Scientist: The target is transcription elongation factor Spt5, or possibly one domain of it: MIVPIRVIIDREKIAMEYIEKEIKLRKLDISALLFLEDLKGYIFLEGEQEDINRAIYGAPHVRGIIKKPVDIKEIKRYLVKEKPSVELNIGDIIEILSGPFKGEKGRITRINEAKKELTIELLEAVVPIPLTISANIVRIVEKKKE

The starting antibody Fv, with heavy (H:) and light (L:) chains each numbered sequentially, is: VH: QVQLQQSDAELVKPGASVKISCKASGYSYSWKDYHWVKQKPEQGLEWIGYILPLDGEIKYNEKFKGKATLTADKSSSTAYMQLNSLTSEDSAVYFCKMNTYGYWGQGTTLTVSS VL: DIVMTQSQKFMSTSLGNRVSVTCKASQNVDELLAWFQQKPGQSPKTLIYSASKRHSGVPDRFTGSGSGTDFTLTINNVQSEDLAEYFCQQYYEPPFTFGGGTKLEIK

Structure prediction before any mutation:
Amino acid sequence: MIVPIRVIIDREKIAMEYIEKEIKLRKLDISALLFLEDLKGYIFLEGEQEDINRAIYGAPHVRGIIKKPVDIKEIKRYLVKEKPSVELNIGDIIEILSGPFKGEKGRITRINEAKKELTIELLEAVVPIPLTISANIVRIVEKKKE
Amino acid sequence: QVQLQQSDAELVKPGASVKISCKASGYSYSWKDYHWVKQKPEQGLEWIGYILPLDGEIKYNEKFKGKATLTADKSSSTAYMQLNSLTSEDSAVYFCKMNTYGYWGQGTTLTVSS
Amino acid sequence: DIVMTQSQKFMSTSLGNRVSVTCKASQNVDELLAWFQQKPGQSPKTLIYSASKRHSGVPDRFTGSGSGTDFTLTINNVQSEDLAEYFCQQYYEPPFTFGGGTKLEIK
Repeated sequence: MIVPIRVIIDREKIAMEYIEKEIKLRKLDISALLFLEDLKGYIFLEGEQEDINRAIYGAPHVRGIIKKPVDIKEIKRYLVKEKPSVELNIGDIIEILSGPFKGEKGRITRINEAKKELTIELLEAVVPIPLTISANIVRIVEKKKE
Repeated sequence: QVQLQQSDAELVKPGASVKISCKASGYSYSWKDYHWVKQKPEQGLEWIGYILPLDGEIKYNEKFKGKATLTADKSSSTAYMQLNSLTSEDSAVYFCKMNTYGYWGQGTTLTVSS
Repeated sequence: DIVMTQSQKFMSTSLGNRVSVTCKASQNVDELLAWFQQKPGQSPKTLIYSASKRHSGVPDRFTGSGSGTDFTLTINNVQSEDLAEYFCQQYYEPPFTFGGGTKLEIK
């Protein structure tokens, strides 16, 4: 099950670091830990409810748990990285070529050259959601203008 | 692009209640907090509270408990603030905004005339 | 409640100059501070979040700095359209309080 955790806005990564340490220390059955840049104030855990409760216990900046069920379709996922084949720059408009976001267009906001990953913001989404995706599954639609 | 459309200006009598609306243009933002802010002429900004449409979570500034009541309609992406027992001290411009530092609505002027 | 103080209520400058608007918190708020611009007759517009990060569409001449209790909004190369009132707001803990505002005039 996927459980949304309320976190103080702009403290999501600090909370995630603590929770990741707790998961490893206690060997909890948590399969995913996710932050979406355009859904600030949330982190998402996938696993057993009891283990999720243990993972967040005492974590800094956690405000609570959203008790309502989360449909996996409400949470978009990015795909596994592949080697990039085209030089990409911050500000370029790209189209995603595979995975659950196939056909979506986004603007590059960050490039992680070491991992060959891009952070993009979807242009046509209801809420601008930052995604981290492989540079290998995109194509340039529009180069950054001045 | 997100636009927050607030209801029109209101002129009301002391002791009355008013309900101000704030709607996200063409989109649903049930996962976003809707914040309310008061601005009196020549005075600063005061934070009233927020509501999360997703689960109905509400947080009030203690100064506005009993004065303001926050509600939301998740299906229409509309947040509401009801102000009760109006006095001249409630005359102000009221803004909604999406999340703590997101987009602002255009404001709703409330005039309480005695 | 955390009190946000903008000690300069009014500031005056000339086109092209650099100005700094200050904001002080009564207690530590980390980097959880935003800056807003309100032009006459308009609603506020978000300029800066997380003390130093520009909101979408905000010109590079607006920069934010500071952490903890002392924060600065710097406007480089002031333009005529920068005539406005500037507010800080902490979002470290409720109530999310605002500074009293600083009105920038351009001579």

Colleague: All the structures and binding outcomes here are computational predictions, and none has been measured.

Scientist: What happens with H:Y29E, H:L52Y and L:Y49F together?

Colleague: They are expected to reduce affinity, so the starting design remains the running best. There, H:Leu52 in CDR-H2 rests against the target's Arg6, framework residue L:Tyr49 grazes its Asp10, and H:Tyr29 has no steady partner. A larger ring might crowd Arg6, but the variant has no reliable docked position, so the cause is unclear.

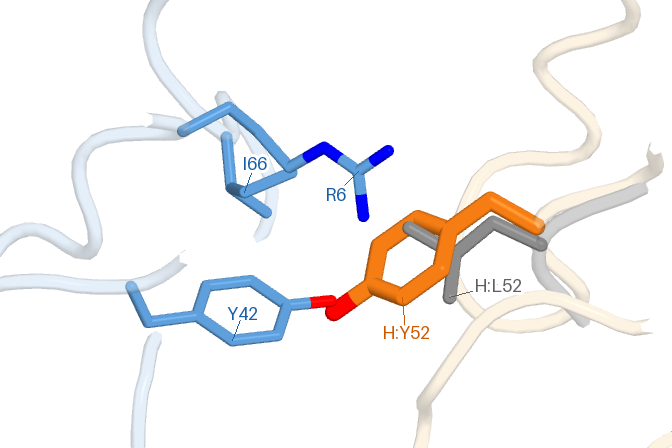
H:L52Y overlaid on the earlier pose near target Arg6, Tyr42 and Ile66, with the old side chain gray, the new one orange and target residues blue. In every panel, a dashed line is a polar contact in that particular model; the text goes by what most predictions agree on, which may be fewer bonds.

Scientist: How about H:L54F with L:Y49S?

Colleague: The calculation disfavors that pair. H:Leu54 in CDR-H2 lightly touches the target's Tyr42 and Ile66, and phenylalanine adds bulk there, while serine removes the ring beside target Asp10. The complex becomes too uncertain to show which change matters.

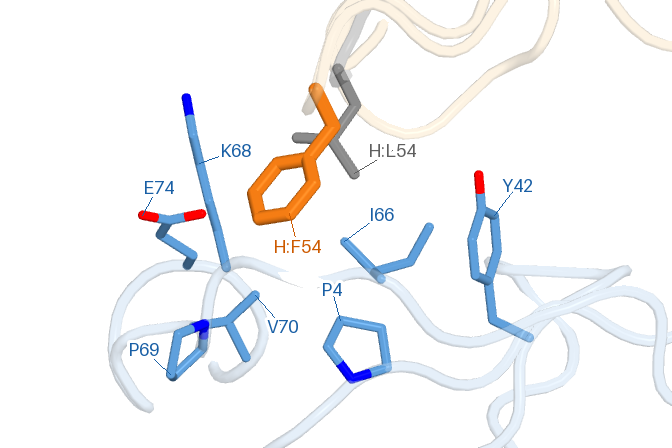
H:L54F with target residues including Pro4, Tyr42, Ile66 and Val70.

Scientist: And H:Y101F with L:Y91L?

Colleague: Affinity is expected to fall. Both tyrosines, in CDR-H3 and CDR-L3, pack against the target's Ile9 and Asp10 and hydrogen-bond to Asp10. Neither replacement has a hydroxyl, so that carboxylate may be left short of donors. This is only an inference, since no dependable binding mode emerges.

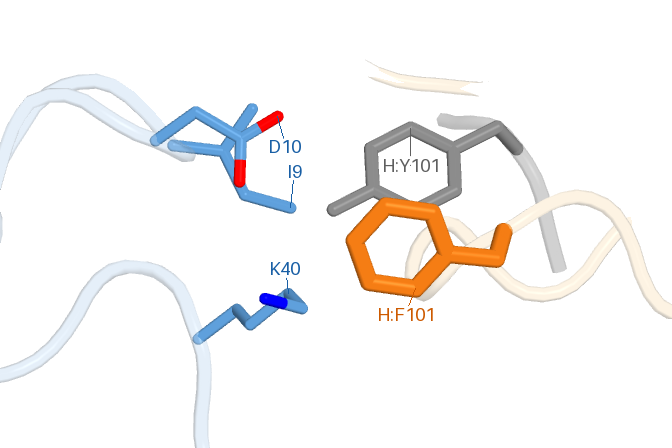
H:Y101F overlaid on the earlier pose near target Ile9, Asp10 and Lys40.

Scientist: What do H:N99D, L:Y49Q and L:Y92L do?

Colleague: They are expected to enhance affinity, and all three enter the running best. H:Asn99 brushes the target's Ile9, whereas the aspartate has no steady contact. The light touch at L:49 shifts from target Asp10 to Lys40, and L:Leu92 skims target Ile8 just as the tyrosine does. These small differences don't explain the gain.

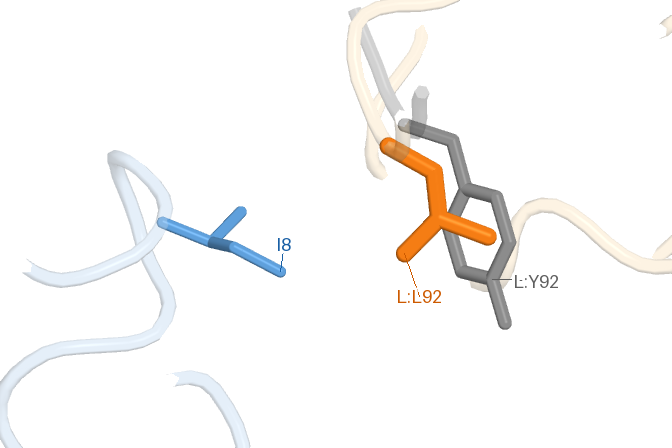
L:Y92L beside target Ile8.

Scientist: Suppose that design takes H:Y50F, H:L54A and L:Q49R.

Colleague: That variant is disfavored by the calculation and has no convincing pose. Phenylalanine lacks the hydroxyl with which H:Tyr50 can hydrogen-bond to the target's Arg63. Alanine shortens H:Leu54, which now packs against target Ile66, and arginine brings positive charge near target Lys40. Any of these could contribute.

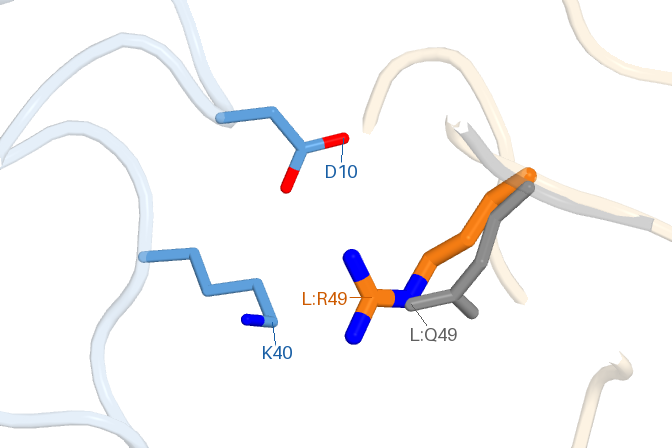
L:Q49R overlaid on the earlier pose near target Asp10 and Lys40.

Scientist: What about L:Y91N and L:F96Y, both in CDR-L3?

Colleague: The calculation favors them, and both are carried forward. L:Asn91 gives up the tyrosine's packing on target Ile9 and Asp10 and its hydrogen bond to Asp10, and only grazes Ile8. L:Tyr96 just reaches target Arg63, where phenylalanine has no steady contact. H:Tyr101 also lets go of Asp10, but L:Gln49 now hydrogen-bonds to it, while H:Asp99 packs against Ile9 and L:Leu32 against Ile8. The benefit may come from this rearrangement, and Asp10 apparently doesn't need tyrosine as its partner.

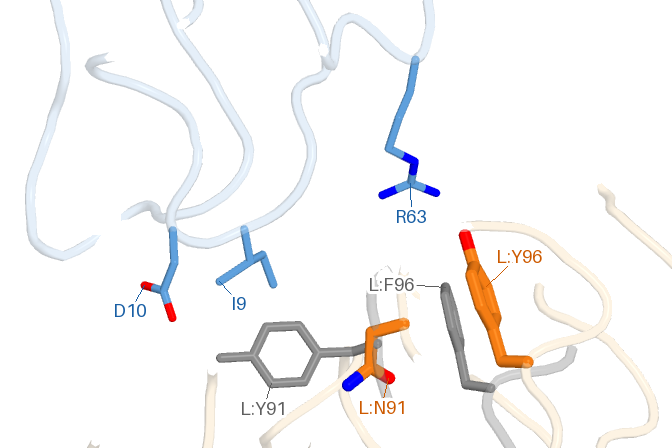
L:Y91N and L:F96Y with target Ile9, Asp10 and Arg63.

Scientist: How does the combination of H:Y101R, L:S50F and L:L92Q fare?

Colleague: It is expected to reduce affinity sharply. In the running best, H:Tyr101 packs against the target's Ile9, L:Ser50 in CDR-L2 sits against Asp10 and hydrogen-bonds to it, and L:Leu92 skims Ile8. The mutations put a charge by a hydrophobic side chain and a bulky nonpolar ring by a carboxylate. Both look like poor matches, though without a trustworthy pose neither can be singled out.

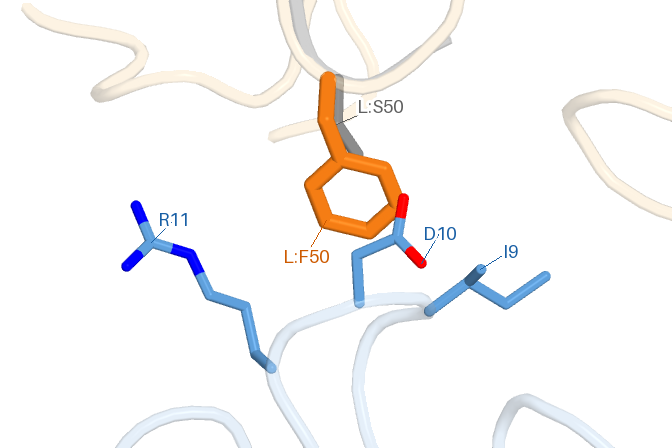
L:S50F overlaid on the earlier pose near target Ile9, Asp10 and Arg11.

Scientist: And H:S28P together with L:N91T?

Colleague: This pair is favored by the calculation and joins the running best. Neither serine nor proline at H:28 contacts the target steadily, and L:Thr91 keeps the same faint touch on target Ile8. The new feature is next door, where H:Tyr27 packs against target Arg77. Proline restricts the backbone and might hold CDR-H1 in a helpful shape, but its effect isn't separated from the threonine's.

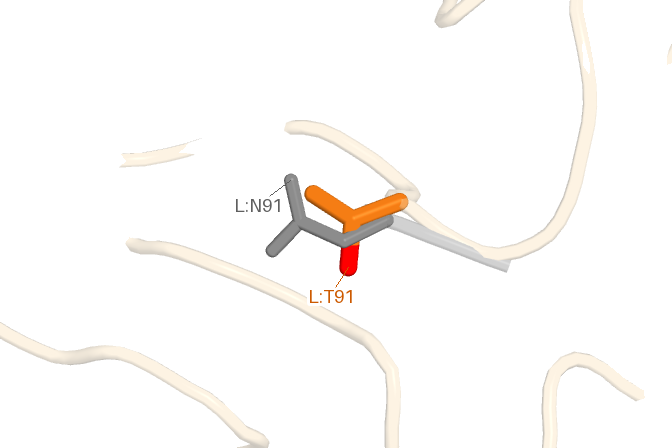
L:N91T, with no target residue close enough to be drawn.

Scientist: What is the prediction for H:Y50S with H:Y101W?

Colleague: The calculation strongly disfavors it and finds no reliable arrangement of the complex. Serine keeps a hydroxyl but is probably too short to replace H:Tyr50's hydrogen bond to target Arg63. Tryptophan may be too large for H:Tyr101's place against target Ile9. Every variant so far that replaces either tyrosine fares worse, though always with other mutations present.

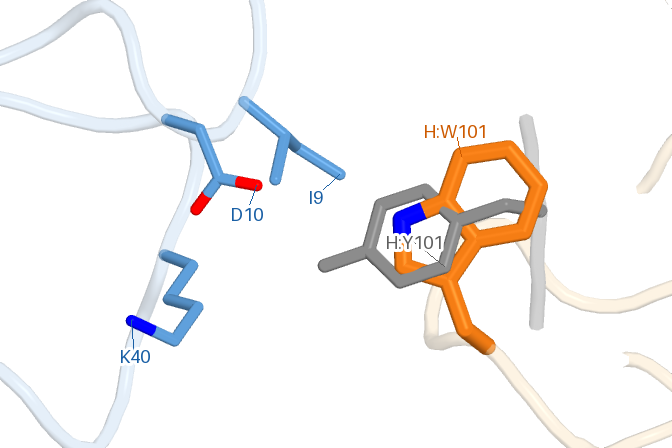
H:Y101W overlaid on the earlier pose near target Ile9, Asp10 and Lys40.

Scientist: In CDR-L1, what do L:D30R and L:E31D do?

Colleague: They are expected to reduce affinity. L:Asp30 lightly touches the target's Arg11 and His61, whereas arginine touches only His61. L:Asp31 preserves the salt bridge to Arg11. However, L:Leu32 loses its packing on Arg11, and L:Ser50 loses both its packing and its hydrogen bond with target Asp10. Added positive charge and a shorter acid may unsettle this region, outweighing a new hydrogen bond from H:Tyr50 to target Arg6.

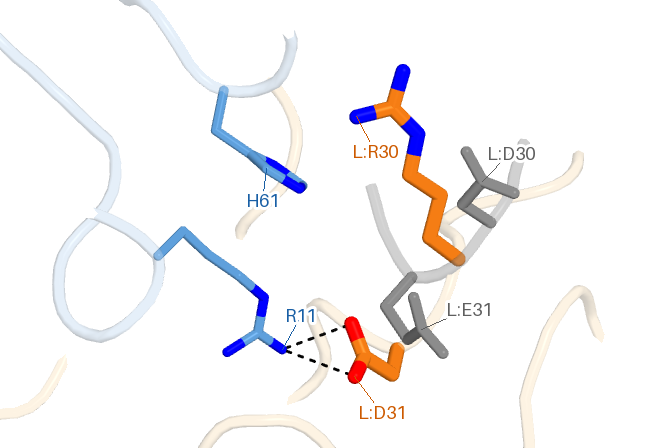
L:D30R and L:E31D with target Arg11 and His61.

Scientist: What about H:P28N with L:Q49Y?

Colleague: The calculation disfavors this variant, even though H:Asn28 gains a hydrogen bond to target Arg77 involving the backbone. The restored L:Tyr49 packs against target Asp10 but lacks the glutamine's hydrogen bond. Losing that bond, or proline's rigidity, may cost more than the new contacts provide.

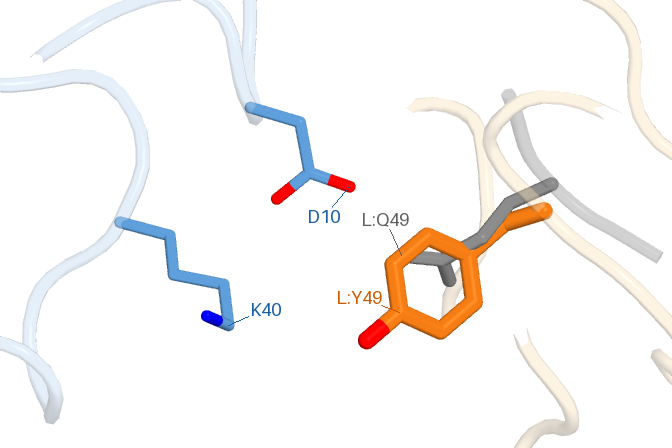
L:Q49Y with target Asp10 and Lys40.

Scientist: And H:Y27H with L:Q49S?

Colleague: Lower affinity is expected. H:Tyr27 packs against and hydrogen-bonds to the target's Arg77, while the smaller histidine makes no steady contact. Serine at L:49 only brushes target Asp10, without the glutamine's hydrogen bond. Both replacements seem to lack the necessary reach.

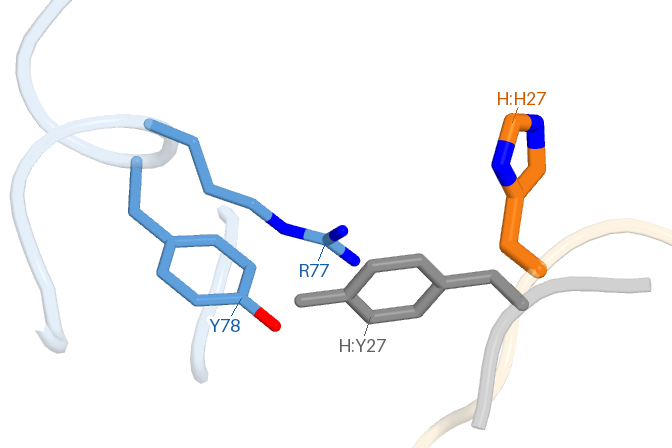
L:Y27H's heavy-chain position, H:27, shown near target Arg77 and Tyr78.

Scientist: How do H:S30I and L:L32V compare with the running best?

Colleague: They are expected to enhance affinity, and both are kept. H:30 has no steady target contact before or after. L:Val32 retains leucine's packing on target Ile8 but not on Arg11. Elsewhere, H:Trp31 loses its packing on target Val70, and L:Lys53 comes close to the like-charged target Lys40. These contacts don't account for the improvement.

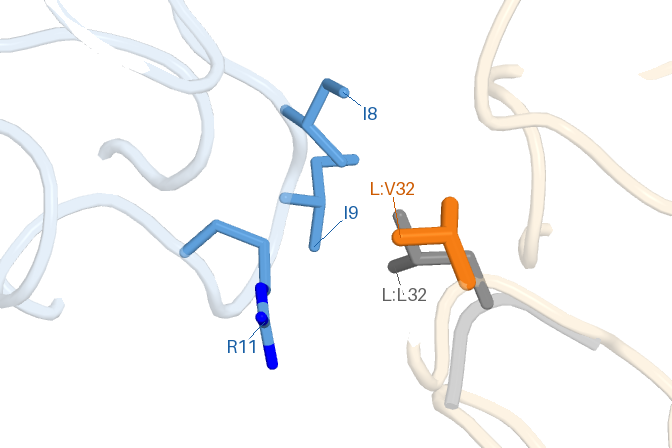
L:L32V with target Ile8, Ile9 and Arg11.

Scientist: What happens with L:D30N and L:Y96A?

Colleague: That pair is disfavored by the calculation. L:Asn30 keeps the light contacts with target Arg11 and His61 but drops the negative charge, and L:Ala96 loses the tyrosine's touch on target Arg63. Weaker attraction to Arg11 or a gap left by the ring could be responsible.

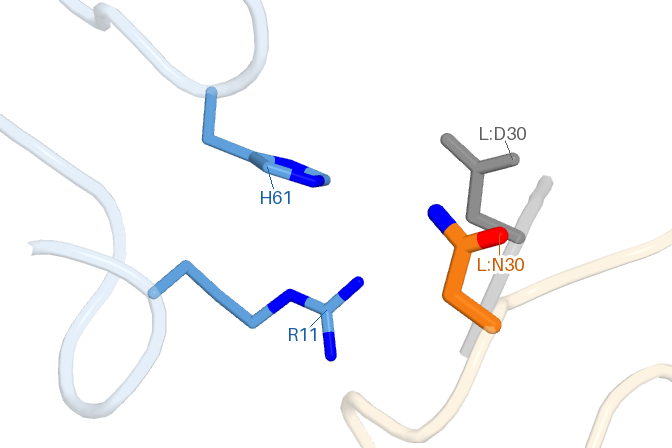
L:D30N with target Arg11 and His61.

Scientist: Which design comes out best overall?

Colleague: The one that adds H:S30I and L:L32V. It also carries H:S28P, H:N99D, L:Y49Q, L:Y91T, L:Y92L and L:F96Y. The calculation favors it over the start by a wide margin, with moderate confidence in its interface. Its sequence is: VH: QVQLQQSDAELVKPGASVKISCKASGYPYIWKDYHWVKQKPEQGLEWIGYILPLDGEIKYNEKFKGKATLTADKSSSTAYMQLNSLTSEDSAVYFCKMDTYGYWGQGTTLTVSS VL: DIVMTQSQKFMSTSLGNRVSVTCKASQNVDEVLAWFQQKPGQSPKTLIQSASKRHSGVPDRFTGSGSGTDFTLTINNVQSEDLAEYFCQQTLEPPYTFGGGTKLEIK

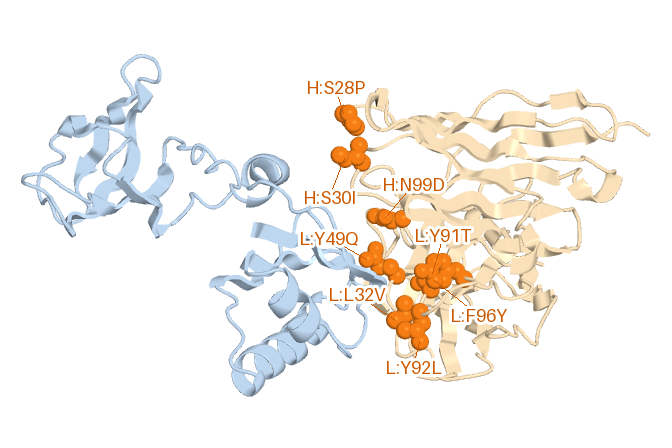
The whole final complex, with the target pale blue, the binder pale orange and side chains that differ from the start as orange spheres.

Scientist: So what does this target want from a binder?

Colleague: The predictions favor hydrophobic packing flanked by acids and hydrogen-bonding groups. H:Trp31 covers the target's Pro4, Leu39, Tyr42, Phe44 and Ile75. The acids H:Asp33 and H:Glu57 pair with target Arg6, and H:Asp33 also with Arg63. These binder residues are never varied, so their importance is inferred from contacts alone.

The favored design has tyrosines at H:27 for target Arg77, H:50 for Arg63 and H:101 for Ile9, where H:Asp99 also packs. Aliphatic side chains at H:52, H:54 and L:32 meet target Arg6, Ile66 and Ile8, respectively. Target Asp10 takes hydrogen bonds from L:Gln49 and L:Ser50 and a salt bridge from L:Lys53, while Arg11 pairs with L:Glu31, with L:Asp30 nearby. A small polar residue suits L:91.

The calculation disfavors variants that replace those tyrosines, put rings at H:52, H:54 or L:50, remove the acid at L:30, or swap out L:Gln49. Since every variant combines mutations, these are patterns rather than proven effects of single residues.